The target is UPF0346 protein SAMN05216565_103465, from Bacilli.

Target sequence: MRKSFYHYMLRYRNEKGKDDLSKFANNLYLDHGFPKNIYDYHEISTYLEFNGHYLDTMTIFDHAWELYQNDQE

Starting nanobody, numbered sequentially along its chain: QVQLVETGGGLVQAGGSLRLSCVASGGVSSILTVGWFRQAPGKERDFVAGIDFINDRLYYQDSVKGRFTISRDNAKNTVYLQMNSLKPEDTAVYYCKAAARRDGNIYDRYRVWGRGTLVTVSS

Structure prediction before any mutation:
């Protein structure tokens, strides 16, 4: 079953995690405006460029996206 | 490589208007998004408005909806921010930011910021 990027990232939620991926997942979960059912890389990256103040760098998103793409089963 | 220059800042009374310009040069065909951000003294840089160059969608922070309008003129490689009904809380340095792709790869992108332009709204 294919998951959206949002739902895929929920697996990395860890409120006590200090690594970049856990922090991103935690903030993403709290981001009420995130487009949860969008699959397009460009649309998600645009949202994060404008509203993703909780990311230190967009490199974190690009790494998470690569994990998501590689885990498609 | 893309370079950005902001102009149009200045001093204006509350209720007034200003138009900011973000002029892009160097590799402008690679631009994916342009956004306006602002930074008031002692605060972090906040998103104001943005445009997605691929699908032409416009984005606005809630506090500026109905007062600010983002637009672009492709012939001049310029993105505008029309600011109407200005309030003292709009006082900040305004920056434009572009995300652009490196040649041949939509997943390999970079970001550039302009130097900023000061907007002061007096009461």

None of these binders has been made or assayed, and all structures and outcomes are computed predictions.

The first trial makes Arg109→His in the binder's CDR3 loop, and the design ranks about the same. Arginine hydrogen-bonds to target Tyr41 and forms salt bridges with target Glu49 and Asp62. Histidine instead rests against Tyr41, hydrogen-bonds to target Ser45 and makes a backbone hydrogen bond with Asp62, which may offset the lost charge pairs. The starting design remains the best so far.

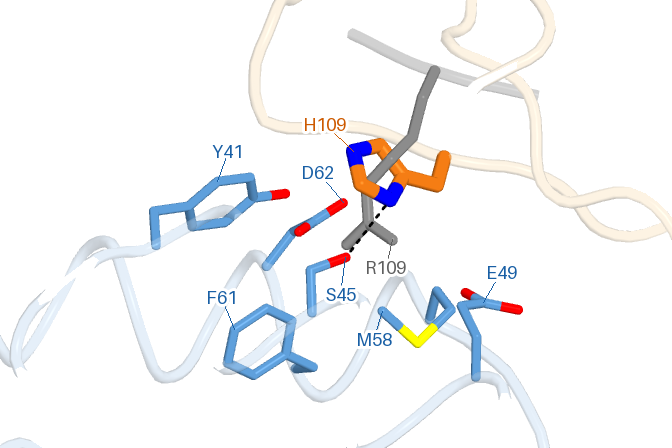
Arg109→His, with the old side chain in gray, the new one in orange, and target residues including Tyr41, Ser45, Glu49 and Asp62 in blue. The close-ups each come from a single predicted structure, whose polar contacts are dashed; the text counts only contacts that most of the models share.

Asp52→Leu/Arg111→Trp also leaves the ranking essentially unchanged. In CDR2, leucine gives up aspartate's hydrogen bond to target His42 but packs against target His42, Glu43 and Thr46. In CDR3, tryptophan replaces a salt bridge to target Glu49 with a hydrogen bond and still touches target Met58. New contacts from binder Asn55, Arg57 and Tyr59 to Glu43 may help balance the losses. Neither mutation is kept.

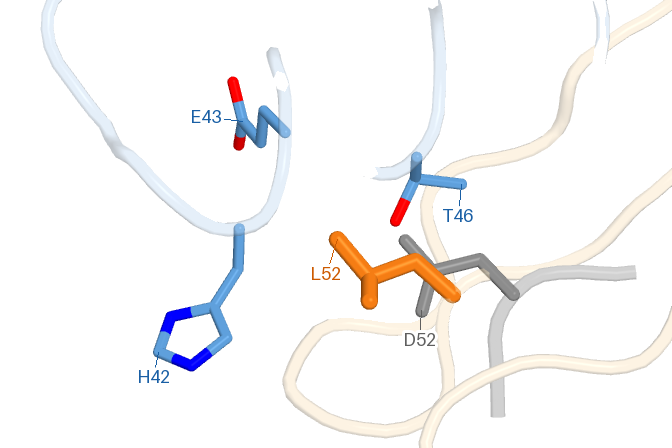
Asp52→Leu beside target His42, Glu43 and Thr46.

With Arg101→Ala in CDR3, the nanobody is more likely to bind, by the model, and becomes the best design so far. Neither side chain has a lasting contact with the target. Binder Arg109 shifts its hydrogen bond from target Tyr41 to His42 and loses its salt bridge to target Asp62. The benefit may be indirect, perhaps through loop shape, but the contacts do not establish a cause.

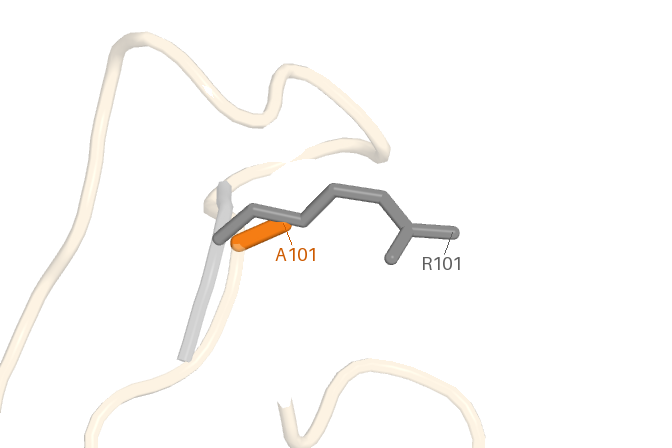
Arg101→Ala, with no target residue near enough to draw.

Next comes Asn55→Tyr in CDR2, which ranks about level with the best design so far. Where asparagine has no consistent contact, tyrosine hydrogen-bonds to target Asp40 and lies against target Asp40, His42 and Glu43, while binder Asp52 loses its packing with target Thr46. Added contact does not necessarily improve a design, and Asn55 stays.

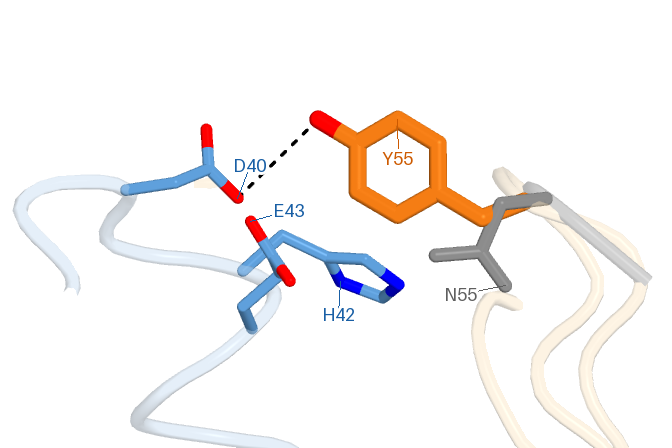
Asn55→Tyr near target Asp40, His42 and Glu43.

Tyr59→Phe in CDR2 ranks better and is carried forward alongside Ala101. Both rings sit against target Thr46 and Phe50, and the only chemical difference is tyrosine's hydroxyl. A plausible reading is that this largely nonpolar patch prefers a ring with no polar group to satisfy. The gain comes despite the loss of a salt bridge between binder Arg57 and target Glu43.

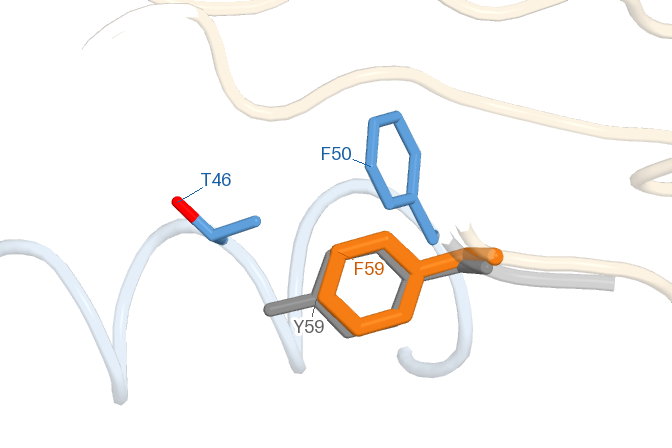
Tyr59→Phe with target Thr46 and Phe50.

The CDR2 pair Ile54→Thr/Phe59→Asn makes the design far less likely to bind, by the model. Threonine keeps isoleucine's contact with target His42 and adds a hydrogen bond to it. Asparagine still meets target Phe50 but no longer packs against target Thr46. Trading an aromatic ring for a small polar amide is a likely cost, although the trial cannot separate the two mutations.

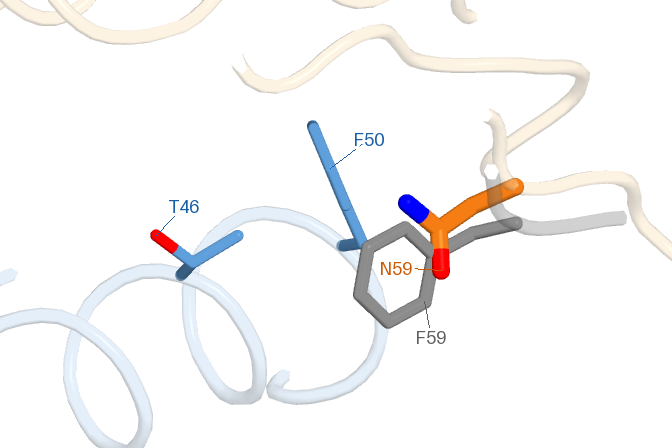
Phe59→Asn next to target Thr46 and Phe50.

Thr33→Ser in CDR1 makes little difference to the ranking and is not adopted. Threonine packs against target Thr46 and Phe50, whereas serine, lacking the methyl group, only grazes them. That packing appears to contribute little here.

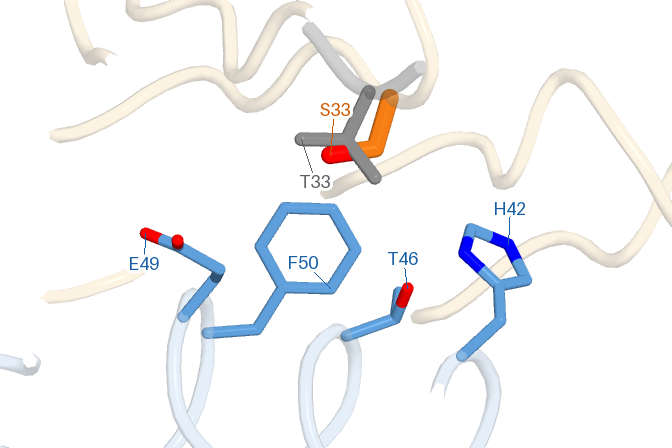
Thr33→Ser among target His42, Thr46, Glu49 and Phe50.

Thr33→Asp/Tyr107→Ser ranks worse than the best design so far. Aspartate retains the contacts with target Thr46 and Phe50 and hydrogen-bonds to Thr46, but it brings a negative charge near target Glu49. In CDR3, serine scarcely reaches target Tyr41, against which the tyrosine ring rests. Charge repulsion, lost aromatic packing or both could be responsible.

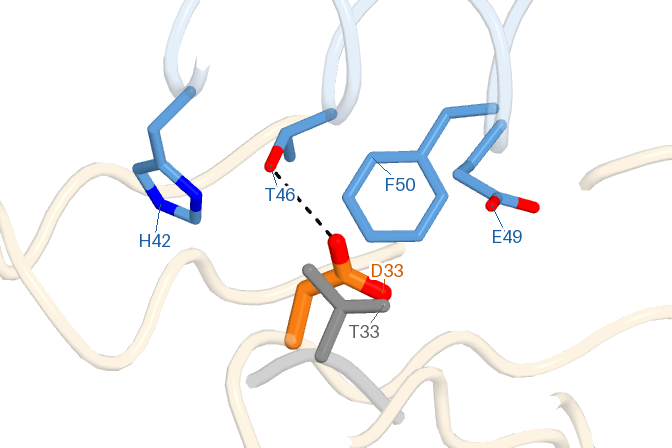
Thr33→Asp with target His42, Thr46, Glu49 and Phe50.

When the mutations are Thr33→Val/Ile54→Tyr, the design ranks far worse. Valine touches target Glu49 in addition to Thr46 and Phe50, and tyrosine meets target His42 as isoleucine does. Binder Arg57 regains its salt bridge to target Glu43, while binder Arg111 loses packing against Glu49. A nonpolar group beside that carboxylate, or extra bulk at position 54, may be unwelcome, but the contacts do not explain so large a drop.

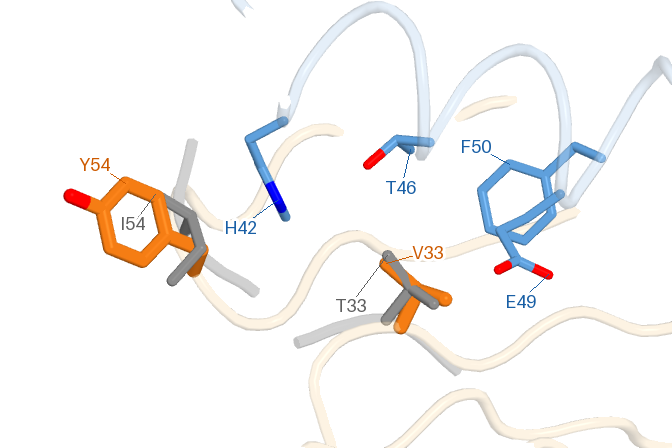
Thr33→Val/Ile54→Tyr alongside target His42, Thr46, Glu49 and Phe50.

Ile51→Trp in CDR2 leaves the nanobody less likely to bind, by the model. Both residues have only marginal contact with target Phe50, so the interface offers no clear reason. The bulky indole may disturb the binder's own packing.

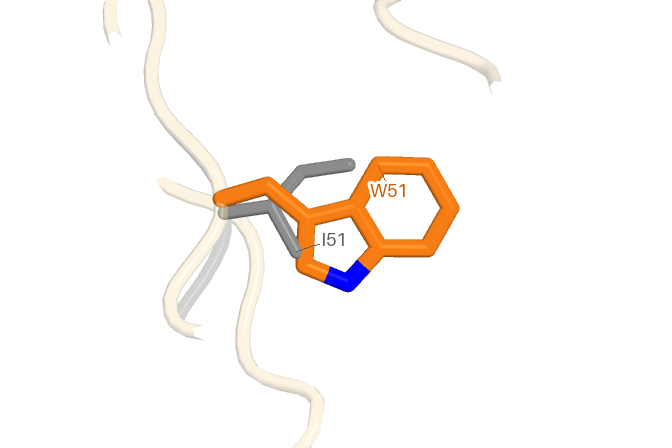
Ile51→Trp, with no target residue within drawing range.

The design carrying Asn55→Gln ranks worse. Asparagine only brushes target His42 and Glu43, while the longer glutamine settles against Glu43. The still larger tyrosine is tolerated here in an earlier trial, so size alone is a poor explanation, and the cause remains unclear.

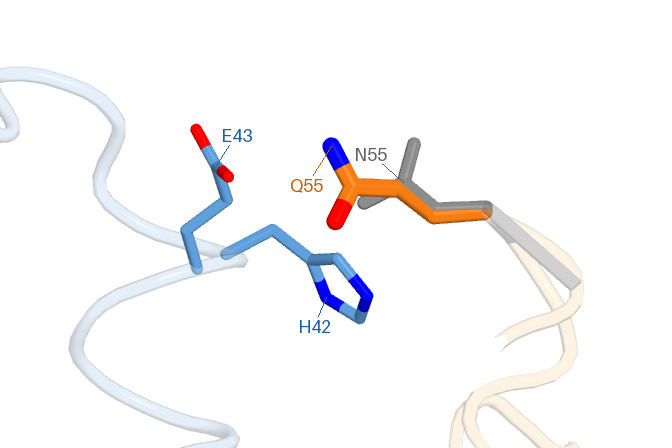
Asn55→Gln beside target His42 and Glu43.

With Ile51→Met, the design is about as likely to bind as before, by the model, and Ile51 stays. Contact with target Phe50 remains faint. Flexible methionine, close to isoleucine in size, may fit a space that rigid tryptophan strains.

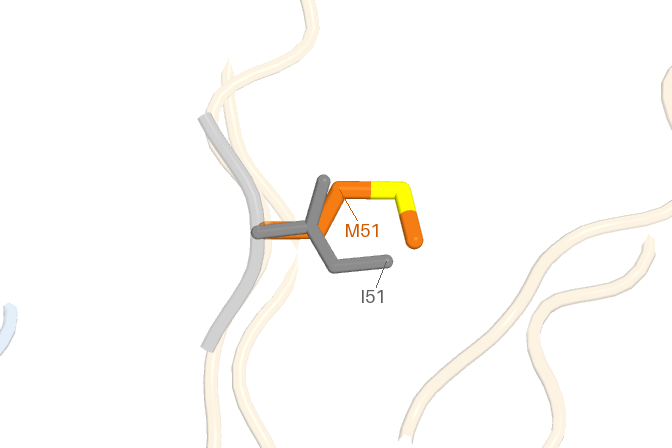
Ile51→Met, with no target residue close enough to show.

Ile54→Leu/Phe59→Tyr ranks worse. The partners on the target are unchanged: His42 for position 54, and Thr46 and Phe50 for position 59. Restoring the hydroxyl undoes an earlier gain and could account for the decline, though leucine's share is unknown.

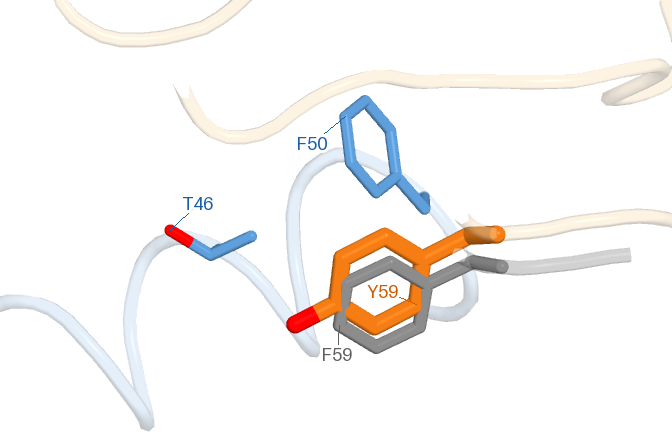
Phe59→Tyr with target Thr46 and Phe50.

Thr33→Ser/Phe53→Ser makes binding more likely, by the model, and both mutations join Phe59 and Ala101 in the best design so far. Ser33 packs against target Phe50 but no longer Thr46, and binder Phe59 now also reaches target Tyr47. Position 53, in CDR2, has no persistent target contact before or after. Since Thr33→Ser alone is neutral, the gain probably comes from Phe53→Ser or from the combination, perhaps by letting the loops settle differently.

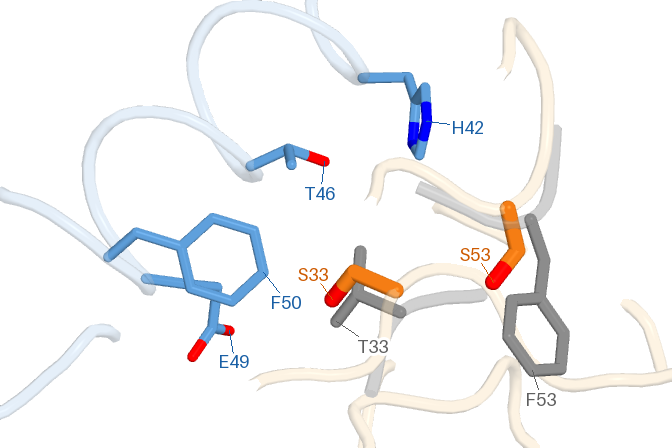
Thr33→Ser/Phe53→Ser with target His42, Thr46, Glu49 and Phe50.

On this new background, Asp52→Leu/Phe59→Val ranks far worse. The model cannot place the variant reliably, so its contacts are unknown. The mutations remove the carboxylate that hydrogen-bonds to target His42 and the ring that covers target Thr46, Tyr47 and Phe50. Leu52 is tolerated in an earlier pair, which casts suspicion on Val59 without isolating it.

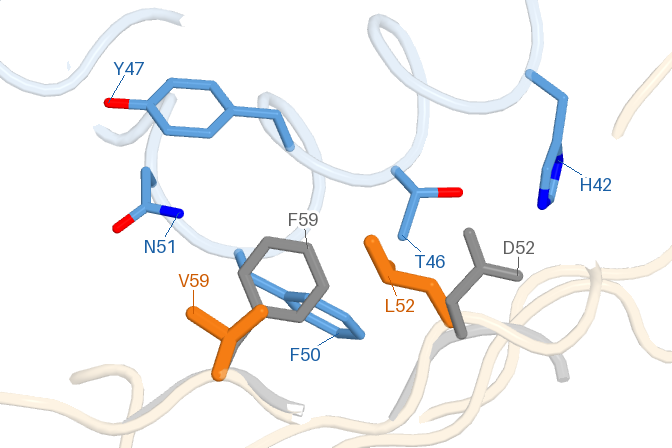
Asp52→Leu/Phe59→Val laid onto the earlier design's pose, with target His42, Thr46, Tyr47, Phe50 and Asn51.

After Arg111→Leu, the nanobody is less likely to bind, by the model. Arginine forms a salt bridge with target Glu49 and leans on target Met58, whereas leucine holds no stable contact. Binder Arg109 also loses its hydrogen bond to target His42. New contacts from binder Leu32, Ser33 and Asn55 do not compensate. Together with the earlier tolerance of tryptophan in a pair, this suggests that position 111 needs reach and a hydrogen-bond donor for Glu49.

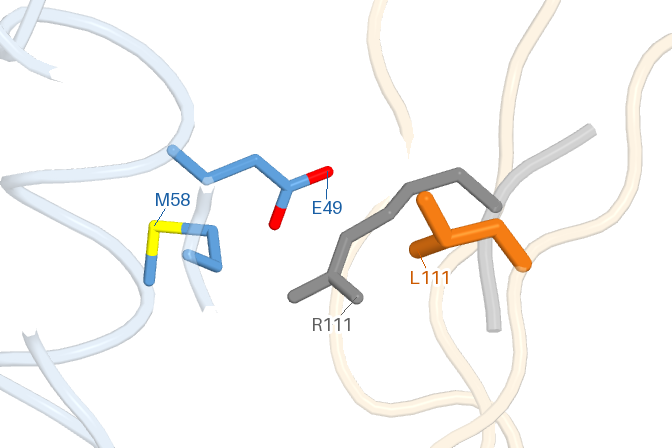
Arg111→Leu near target Glu49 and Met58.

Ile106→Tyr in CDR3 ranks about the same and is not kept. Isoleucine just skims target Tyr41, while tyrosine packs against target Tyr41 and His42. Binder Lys97 and Ala99 gain contacts with target Glu49, but binder Phe59 loses target Tyr47, so the changes may cancel.

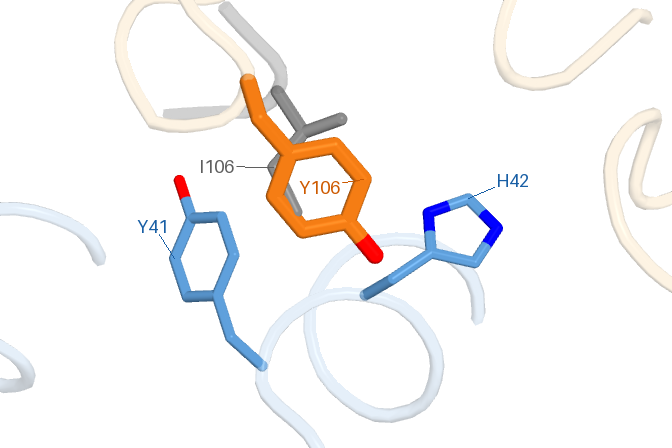
Ile106→Tyr beside target Tyr41 and His42.

Gly35→Tyr in CDR1 ranks far worse, and no trustworthy bound arrangement emerges. Glycine lies at the very edge of contact with target Phe50. Its lack of a side chain probably leaves room for that target ring, room that tyrosine would fill.

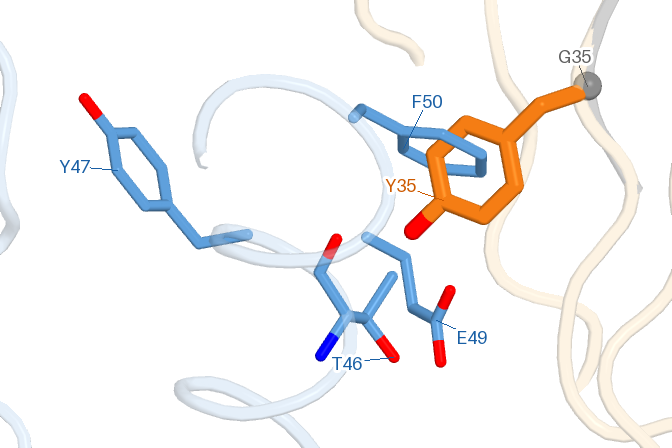
Gly35→Tyr laid onto the earlier design's pose, with target Thr46, Tyr47, Glu49 and Phe50.

The best design overall carries Thr33→Ser/Phe53→Ser/Tyr59→Phe/Arg101→Ala. It ranks far better than the starting nanobody, and its interface is predicted with confidence.

Final sequence: QVQLVETGGGLVQAGGSLRLSCVASGGVSSILSVGWFRQAPGKERDFVAGIDSINDRLFYQDSVKGRFTISRDNAKNTVYLQMNSLKPEDTAVYYCKAAAARDGNIYDRYRVWGRGTLVTVSS

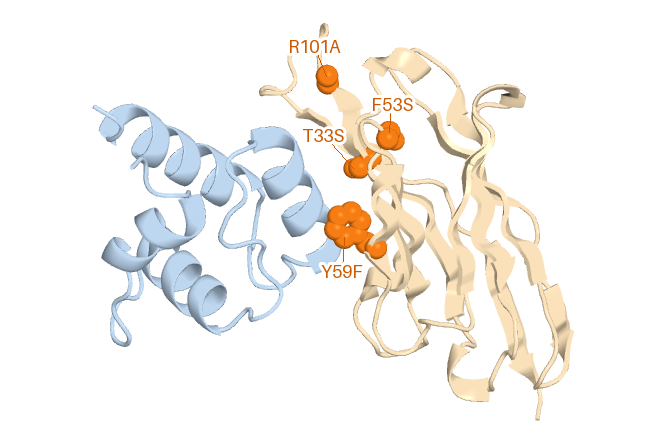
The whole final complex, with the target in pale blue, the binder in pale orange and the side chains that differ from the start as orange spheres.

For this target, the predictions favor nonpolar cover over the helical patch formed by Thr46, Tyr47 and Phe50. On the binder, phenylalanine is the best residue tried at position 59, supported at target Phe50 by framework Phe47 and a small, uncharged Ser33, with Gly35 apparently leaving room. Around this patch, binder Asp52 and Ile54 engage target His42, binder Tyr107 rests on target Tyr41, and binder Arg109 hydrogen-bonds to target His42 and Ser45, although histidine serves about as well at 109 in the starting design. Target Glu49 is met by the long, positively charged Lys97 and Arg111 of the binder.

The predictions disfavor bulky rings at binder positions 35 and 51, glutamine at 55 and leucine at 111. Pairs that remove the ring at 59 or 107, replace Ile54, or put aspartate or valine at 33 also fare worse, though individual blame is uncertain. Extra tyrosine contacts at 55 and 106 bring no predicted gain. By contrast, the favored design has small residues at 53 and 101, where neither holds the target, so loop positions outside the contact surface deserve attention too.